The target was the Gp37 protein, or a domain of it: MSATRPILTAVRDYLAAELPAYTVELFPDDPAGYRFMAPLGAVLVGYQGSKFARPDGLGLIGQQRDVTLALTVFGRGLNHDGAALDLLDALRLAITGYRPPDCEPCHLISEQFLAEEGGAWQYQLIAQTETQQVERRPADTRSKVSSLYLRQRGQPLNPDIKPKP

The starting design was a 90-residue minibinder: SERAEQMARVRRQTESLRKRSEEILAMPPSPEMRDEAFQLLLIMKAFLRFLEAMLEATPRSDREFRAVLRENRGIVRRLIGETEAYAARS

In silico complex, binder last:
């Protein structure tokens, strides 16, 4: 479930299906070999990283994993960015709410202009989804134990000292 | 580990860009080489933002990964400057 590449390939495949007039690829392993050649525009799907929440279960270690994606947009236009902005608009609509395998729906973080070179305009959309990172052993701890731990966070460090009548 | 693989990947990607920049800069300036420089600039600037966004998303406690990201960000910024200067001569 927590594997990164399946999430990236699912996003790439989904966006390619939703945006068939455009080229959608993973950010290249060999970036020097990349050339923007698509006539209408292109999207590169990149993995930025993850943040892991503190574990809050008693048994197996389970953590929320926030997965951040960078979606780079290229579009052509002599002295204007209309094609790139059209693709960015379509991309924003496509990615919002999409659920990668075993993930929550994607939501948006930010977007911004990157560069213009020879009539190729670049924008970037940052999106995020959530999933779980879990210890490899099977867990039978999705029960009241987790709820009990959350309620105990407000208790003193010496629980044996403060019995309730 | 996944973090070690990410760091190695970042280094390989930066090295790929450095090698291509060296190849372009070794050629006499020409309209054809200016076009090659423009293509390289596009992907270098996308990669730079990728590194910057990763750095923003990485917890401060992950000191090793942040150091790798900052180092490679600096390299890519230098490559961009050199390639832009080259393109201006073409």
């Amino acid at each position: 479930m927590s594997a990164t590449r399946p999430i990236l390939t699912a996003v790439r495949d989904y966006l390619a299906a939703e945006l068939p007039a455009y080229t959608v690829e993973l950010f290249p392993d060999d970036p020097a070999g990349y050339r923007f050649m698509a006539p209408l525009g292109a999207v590169l799907v990149g993995y930025q990283g993850s943040k892991f929440a503190r574990p809050d279960g008693l048994g197996l270690i389970g953590q929320q994993r926030d997965v951040t994606l960078a979606l780079t947009v290229f579009g052509r236009g002599l002295n204007h960015d209309g094609a790139a902005l059209d693709l960015l608009d379509a991309l924003r609509l496509a990615i919002t709410g999409y659920r990668p395998p075993d993930c929550e729906p994607c939501h948006l973080i930010s977007e911004q202009f990157l560069a213009e070179e020879g009539g190729a305009w670049q924008y970037q959309l940052i999106a995020q989804t959530e999933t779980q990172q879990v210890e490899r052993r099977p867990a039978d701890t999705r029960s009241k134990v987790s709820s009990l731990y959350l309620r105990q966070r407000g208790q003193p460090l010496n629980p044996d000292i403060k019995p309730k009548p | 580990s996944e973090r070690a693989e990410q760091m190695a990947r970042v280094r390989r990607q930066t090295e790929s860009l450095r090698k291509r920049s060296e190849e372009i800069l070794a050629m006499p300036p020409s309209p054809e080489m200016r076009d090659e420089a423009f293509q390289l600039l596009l992907i270098m600037k996308a990669f730079l933002r990728f590194l910057e966004a990763m750095l923003e998303a990485t917890p401060r406690s992950d000191r090793e990964f942040r150091a790798v990201l900052r180092e490679n960000r600096g390299i890519v910024r230098r490559l961009i400057g050199e390639t832009e200067a080259y393109a201006a001569r073409s």

The site combined an exposed strand surface, including target Gln48, Phe74 and Glu117, with a stretch of loop and short helix from target Phe27 to Phe36. The binder's second helix lay across both regions, while its first helix met the area around target Pro31. All structures were predicted, and every judgement of binding was computed from their interfaces rather than measured. Each round made one or two swaps in the reference, the best binder so far.

## Round 1: Gln13Val + Pro59Ile

Binder Gln13, in the first helix, hydrogen-bonded to the backbone of target Pro28 and rested against Pro31; the binder's loop residue Pro59 had no lasting contact. Predicted binding was reduced. Neither new residue engaged the target. Valine's side chain cannot hydrogen-bond, a plausible cause, although the loop swap may have contributed.

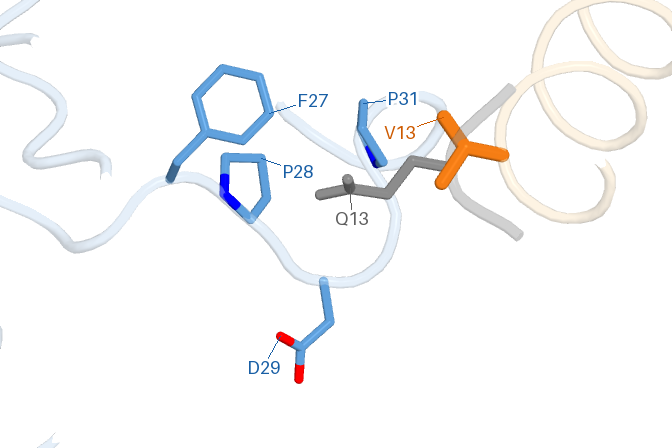
Gln13Val near target Phe27, Pro28, Asp29 and Pro31, with the old side chain gray, the new one orange and target residues blue. In every panel, a dashed line is a polar contact in that particular model; the text follows the consensus of the predictions, so the two can differ.

## Round 2: Gln39Ala + Lys45Met

In the second helix, Gln39 hydrogen-bonded to the backbone of target Phe36, and Lys45 formed a salt bridge with target Glu117. The modelled interaction got weaker. Ala39 still touched target Arg35 and Met45 met target Ala115, but the polar links were gone. Either loss could have been responsible.

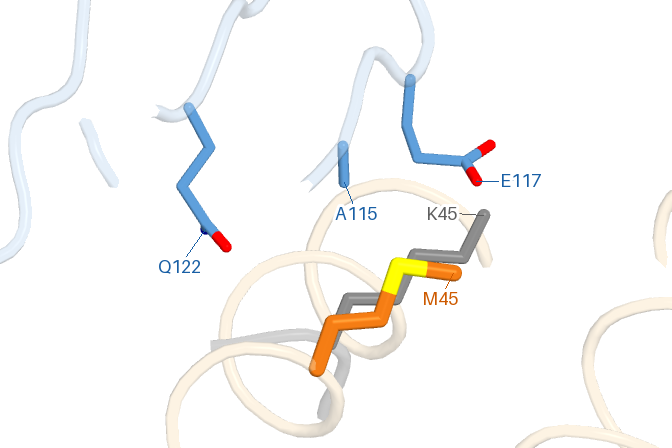
Lys45Met beside target Ala115, Glu117 and Gln122.

## Round 3: Glu2Thr + Leu17Tyr

Both swaps fell in the first helix, where Glu2 had no persistent contact and Leu17 lay against target Pro31 and Ala32. Predicted binding was greatly reduced. The binder could not be placed reliably on the target, so no contacts were available to explain the drop or divide it between the swaps.

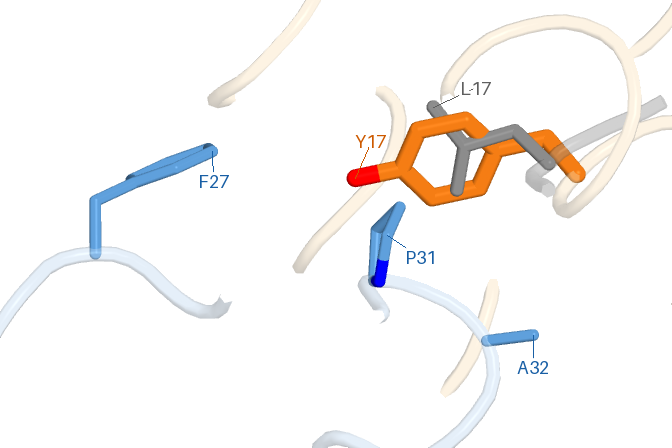
Leu17Tyr with target Phe27, Pro31 and Ala32.

## Round 4: Ala53Val

Ala53, in the binder's second helix, touched target Gln48. With valine, predicted binding was essentially unchanged, and the starting design remained the reference. Val53 kept that contact and binder Arg49 reached target Gln124, but the added packing apparently counted for little in this setting.

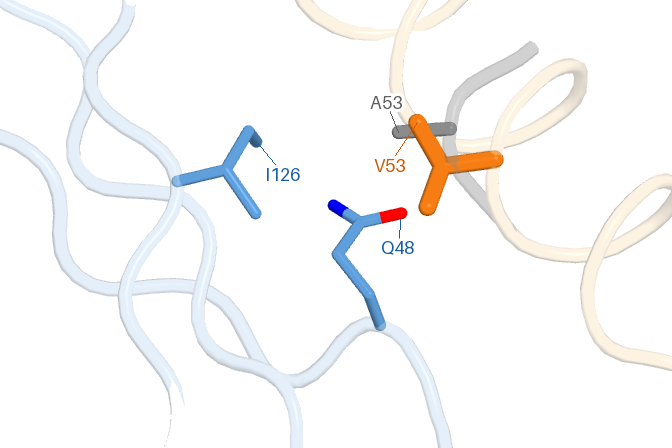
Ala53Val beside target Gln48 and Ile126.

## Round 5: Phe50Gln + Ala57Ile

Binder Phe50 covered target strand residues Gly46, Tyr47 and Gln48, while Ala57, farther along the second helix, made no regular contact. Predicted binding improved, and this variant became the reference. Gln50 only grazed target Phe27 and Tyr47, whereas Ile57 reached target Gly49 and Lys51. Glutamine may have suited this partly polar surface, or isoleucine may have usefully extended the interface; the paired swap did not separate these effects.

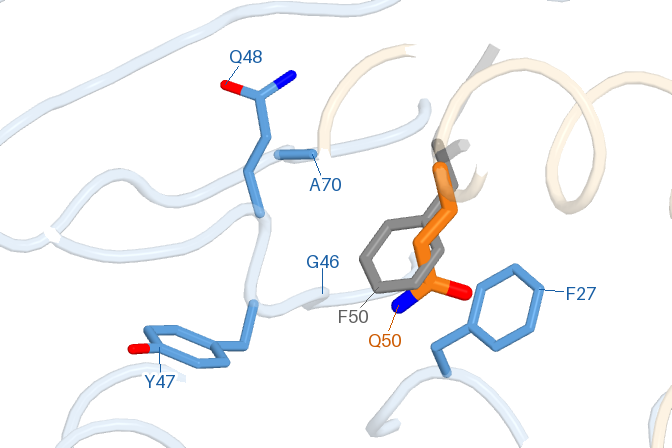
Phe50Gln among target Phe27, Gly46, Tyr47 and Gln48.

## Round 6: Gln39Met + Gln50Val

Binder Gln39 lay against target Arg35 and Phe36, bonding to the latter's backbone, and Gln50 skimmed target Phe27 and Tyr47. The pair of swaps weakened the modelled interaction. Met39 contacted target Arg35 and Met37 without the hydrogen bond, and Val50 just brushed target Phe27. As in round 2, losing that bond was a likely cost, though neither round isolated it.

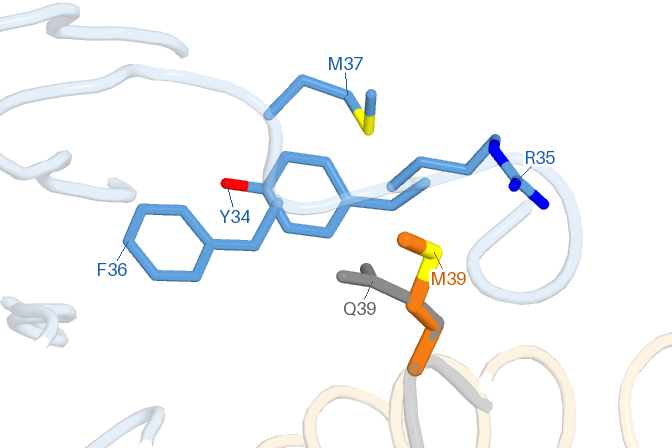
Gln39Met alongside target Tyr34, Arg35, Phe36 and Met37.

## Round 7: Ser16Arg + Leu42Glu

Ser16, in the first helix, hydrogen-bonded to target Asp30. Leu42, in the second, nestled among target Phe36, Phe74, Glu117 and Ala120. Predicted binding was sharply reduced, and no dependable arrangement of the complex emerged. Burying a carboxylate in a largely hydrophobic pocket beside another glutamate was probably costly, although the bulky arginine could also have interfered.

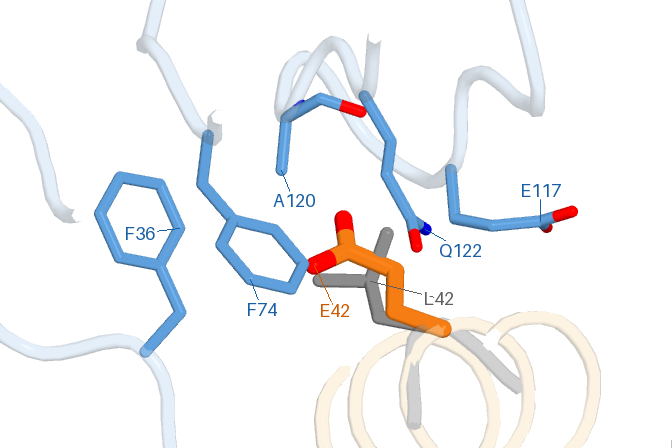
Leu42Glu, laid onto the earlier design's pose, among target Phe36, Phe74, Glu117 and Ala120.

## Round 8: Phe38Arg

Phe38, early in the second helix, leaned on target Glu117 and Gly118. The modelled interaction stayed about the same, and the swap was not kept. Arg38 made only glancing contact there and formed no salt bridge, suggesting that close aromatic packing was dispensable at this position.

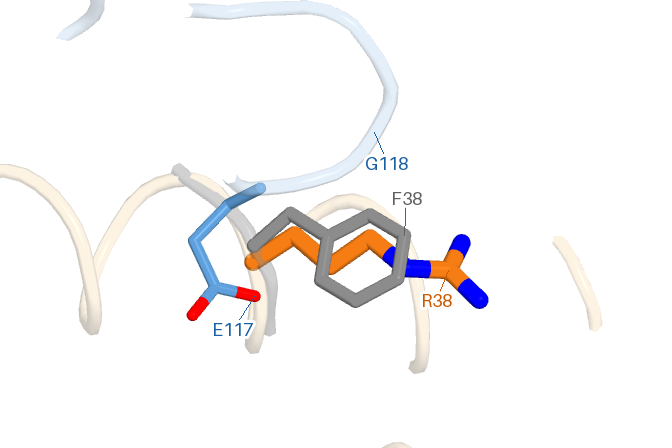
Phe38Arg next to target Glu117 and Gly118.

## Round 9: Ile57Ser

Binder Ile57 rested on target Gly49 and Lys51. Serine left predicted binding roughly unchanged, so the reference retained isoleucine. Ser57 lightly skimmed the target strand from Gln48 to Lys51. A large hydrophobic group thus seemed unnecessary here, which pointed indirectly to Phe50Gln as a source of the gain in round 5.

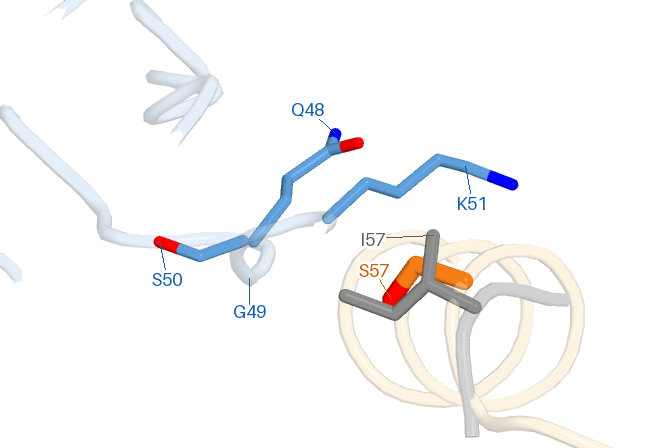
Ile57Ser along target Gln48, Gly49, Ser50 and Lys51.

## Round 10: Glu36Trp

Glu36, in the second helix, formed a salt bridge with target Arg35. There was no appreciable change in predicted binding, and the reference stood. Trp36 lay against the same arginine, while binder Gln50 gained a hydrogen bond to the backbone of target Tyr47. These contacts may have offset the lost charge pair, or that pair may have mattered little.

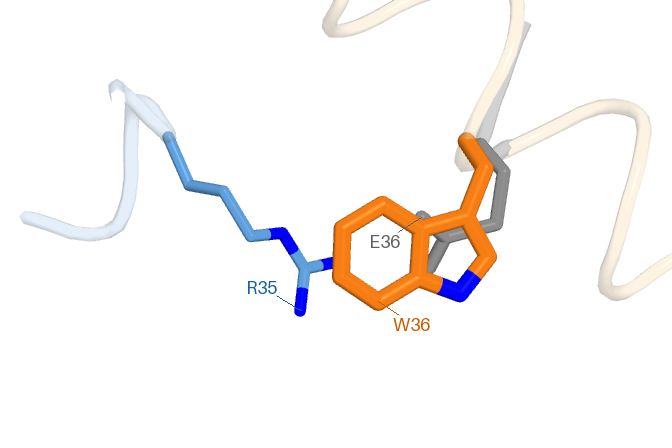
Glu36Trp beside target Arg35.

## Round 11: Lys45Met + Met54Leu

Binder Lys45 touched target Ala115 and paired with Glu117, while Met54, in the same binder helix, scarcely reached target Gln48. Predicted binding was reduced. Leu54 remained marginal, and Met45 kept lysine's neighbours without the salt bridge; binder Gln13 also lost its bond to target Pro28. Together with round 2, this suggested that the positive charge mattered, although Lys45Met was never tried alone.

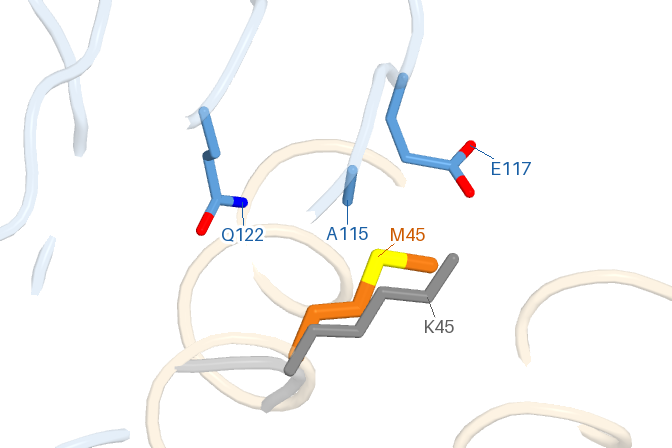
Lys45Met with target Ala115, Glu117 and Gln122.

## Round 12: Ser61Gly

Ser61 sat in a binder loop without sustained target contact. The modelled interaction was effectively unaltered, and the swap was set aside. Glycine likewise stayed clear of the target, so any added flexibility appeared to matter little.

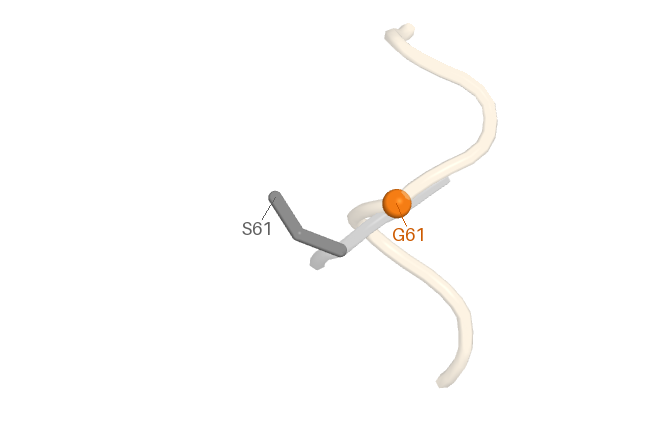
Ser61Gly, with no target residue close enough to be drawn.

## Round 13: Ala53Val

Binder Ala53 still touched target Gln48, but the reference now carried Gln50 and Ile57. The modelled interaction got stronger, and Val53 was carried forward. Valine again met target Gln48, while binder Arg49 gained a hydrogen bond to target Gln112. Binder Ser16 also contacted target Pro31 and regained a bond to the Ala32 backbone. The contrast with round 4 suggested that valine's benefit depended on its neighbours, perhaps through a small shift in how the helices were seated.

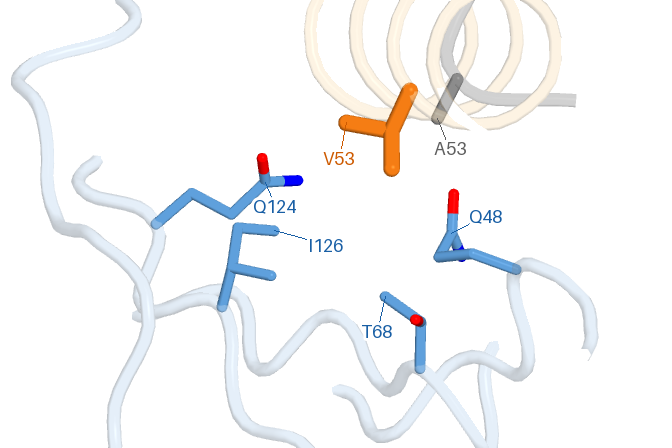
Ala53Val near target Gln48, Thr68, Gln124 and Ile126.

## Round 14: Leu42Phe

Binder Leu42 occupied the pocket of target Phe36, Phe74, Glu117 and Ala120, with its backbone bonded to target Gln122. Phenylalanine reduced predicted binding. The ring preserved these contacts and also pressed against target Trp121 and Gln122, while binder Ser16 lost touch with target Pro31. The contacts alone did not explain the decline, but the larger, more rigid side chain may have fitted the pocket less comfortably.

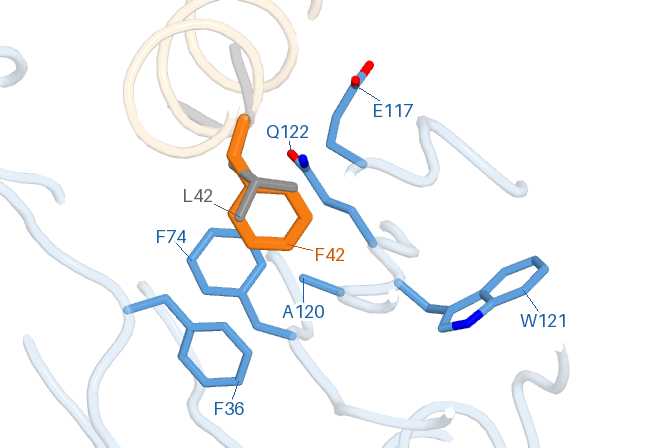
Leu42Phe among target Phe36, Phe74, Glu117, Ala120, Trp121 and Gln122.

## Round 15: Leu17Phe

Leu17, in the first helix, now contacted only target Pro31. Predicted binding held about level, and leucine was retained. Phe17 spanned target Pro31 and Ala32, and binder Gln13 gained a bond to the backbone of target Asp29, but binder Ser16 and Gln50 lost hydrogen bonds. The ring seemed to be accommodated through compensating adjustments.

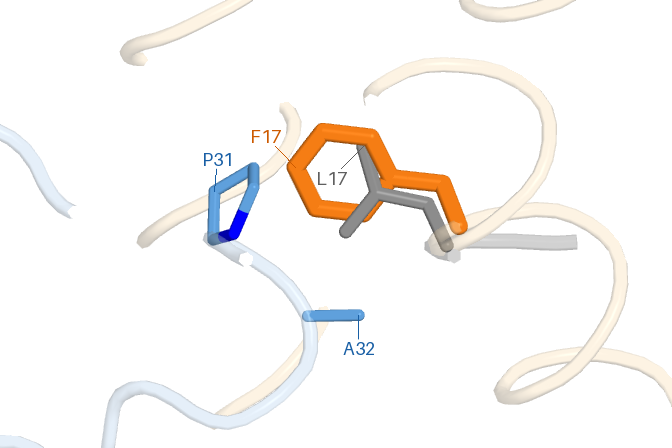
Leu17Phe beside target Pro31 and Ala32.

## Round 16: Phe38Trp

Binder Phe38 lay over target Glu117 and Gly118. Enlarging the ring made little difference to the modelled interaction, and the reference stayed as it was. Trp38 covered the same residues. With arginine also tolerated, this position appeared to be a permissive edge of the interface.

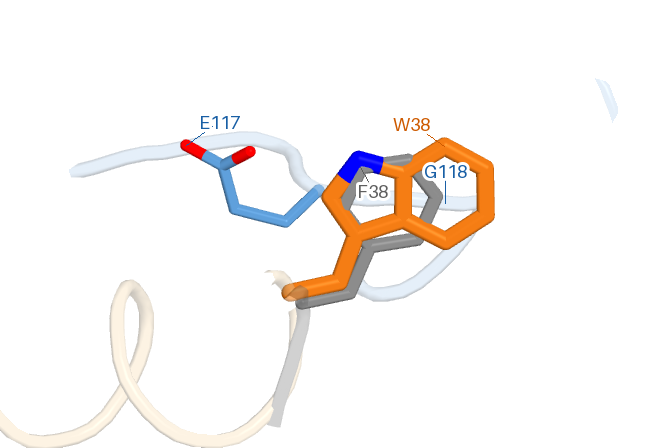
Phe38Trp next to target Glu117 and Gly118.

## Round 17: Leu17Tyr

Binder Leu17, resting on target Pro31, was replaced by tyrosine with no accompanying swap. Predicted binding was reduced. Tyr17 touched target Pro31 and Ala32, and binder Gln50 lost its bond to target Gln48. Phenylalanine had done the same without penalty, so the likely difficulty was the hydroxyl, which found no hydrogen-bond partner on this nonpolar patch.

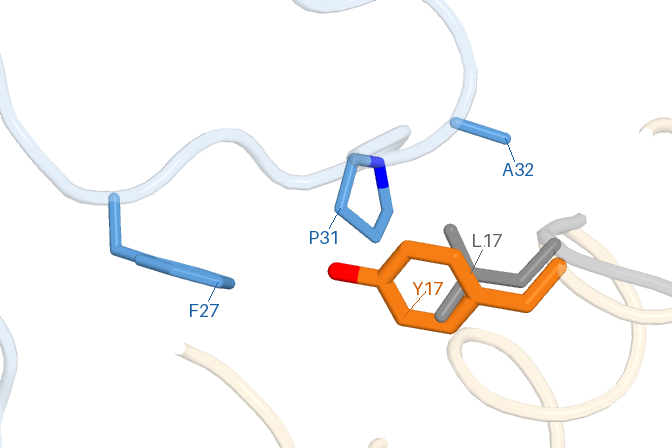
Leu17Tyr near target Phe27, Pro31 and Ala32.

## The resulting design

The best design overall came from round 13 and carried Phe50Gln + Ala53Val + Ala57Ile. Its predicted binding was greatly improved over the start, and its interface was modelled with confidence.

Its sequence was: SERAEQMARVRRQTESLRKRSEEILAMPPSPEMRDEAFQLLLIMKAFLRQLEVMLEITPRSDREFRAVLRENRGIVRRLIGETEAYAARS

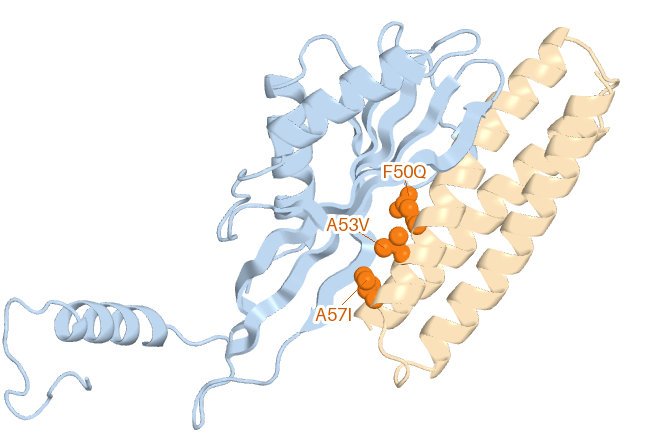
The whole final complex, with the target pale blue, the binder pale orange and the side chains that differ from the start as orange spheres.

The predictions favored a binder whose second helix carried most of the interface, with leucine at position 42 in the pocket by target Phe36 and Phe74. Along the strand bearing target Gln48, they favored a polar glutamine at 50 together with a compact, hydrophobic valine at 53. They also appeared to favor glutamines at 13 and 39 for bonding to the target backbone, and lysine at 45 opposite target Glu117, although that evidence came from paired swaps. Binder Ile43, Phe47 and Arg49 contacted the target but were never varied.

Positions 36, 38, 57 and 61 tolerated the alternatives tried, and position 17 accepted leucine or phenylalanine. The predictions argued against tyrosine at 17, against phenylalanine and probably a negative charge at 42, and, more tentatively, against trading the polar side chains at 13, 39 and 45 for nonpolar ones.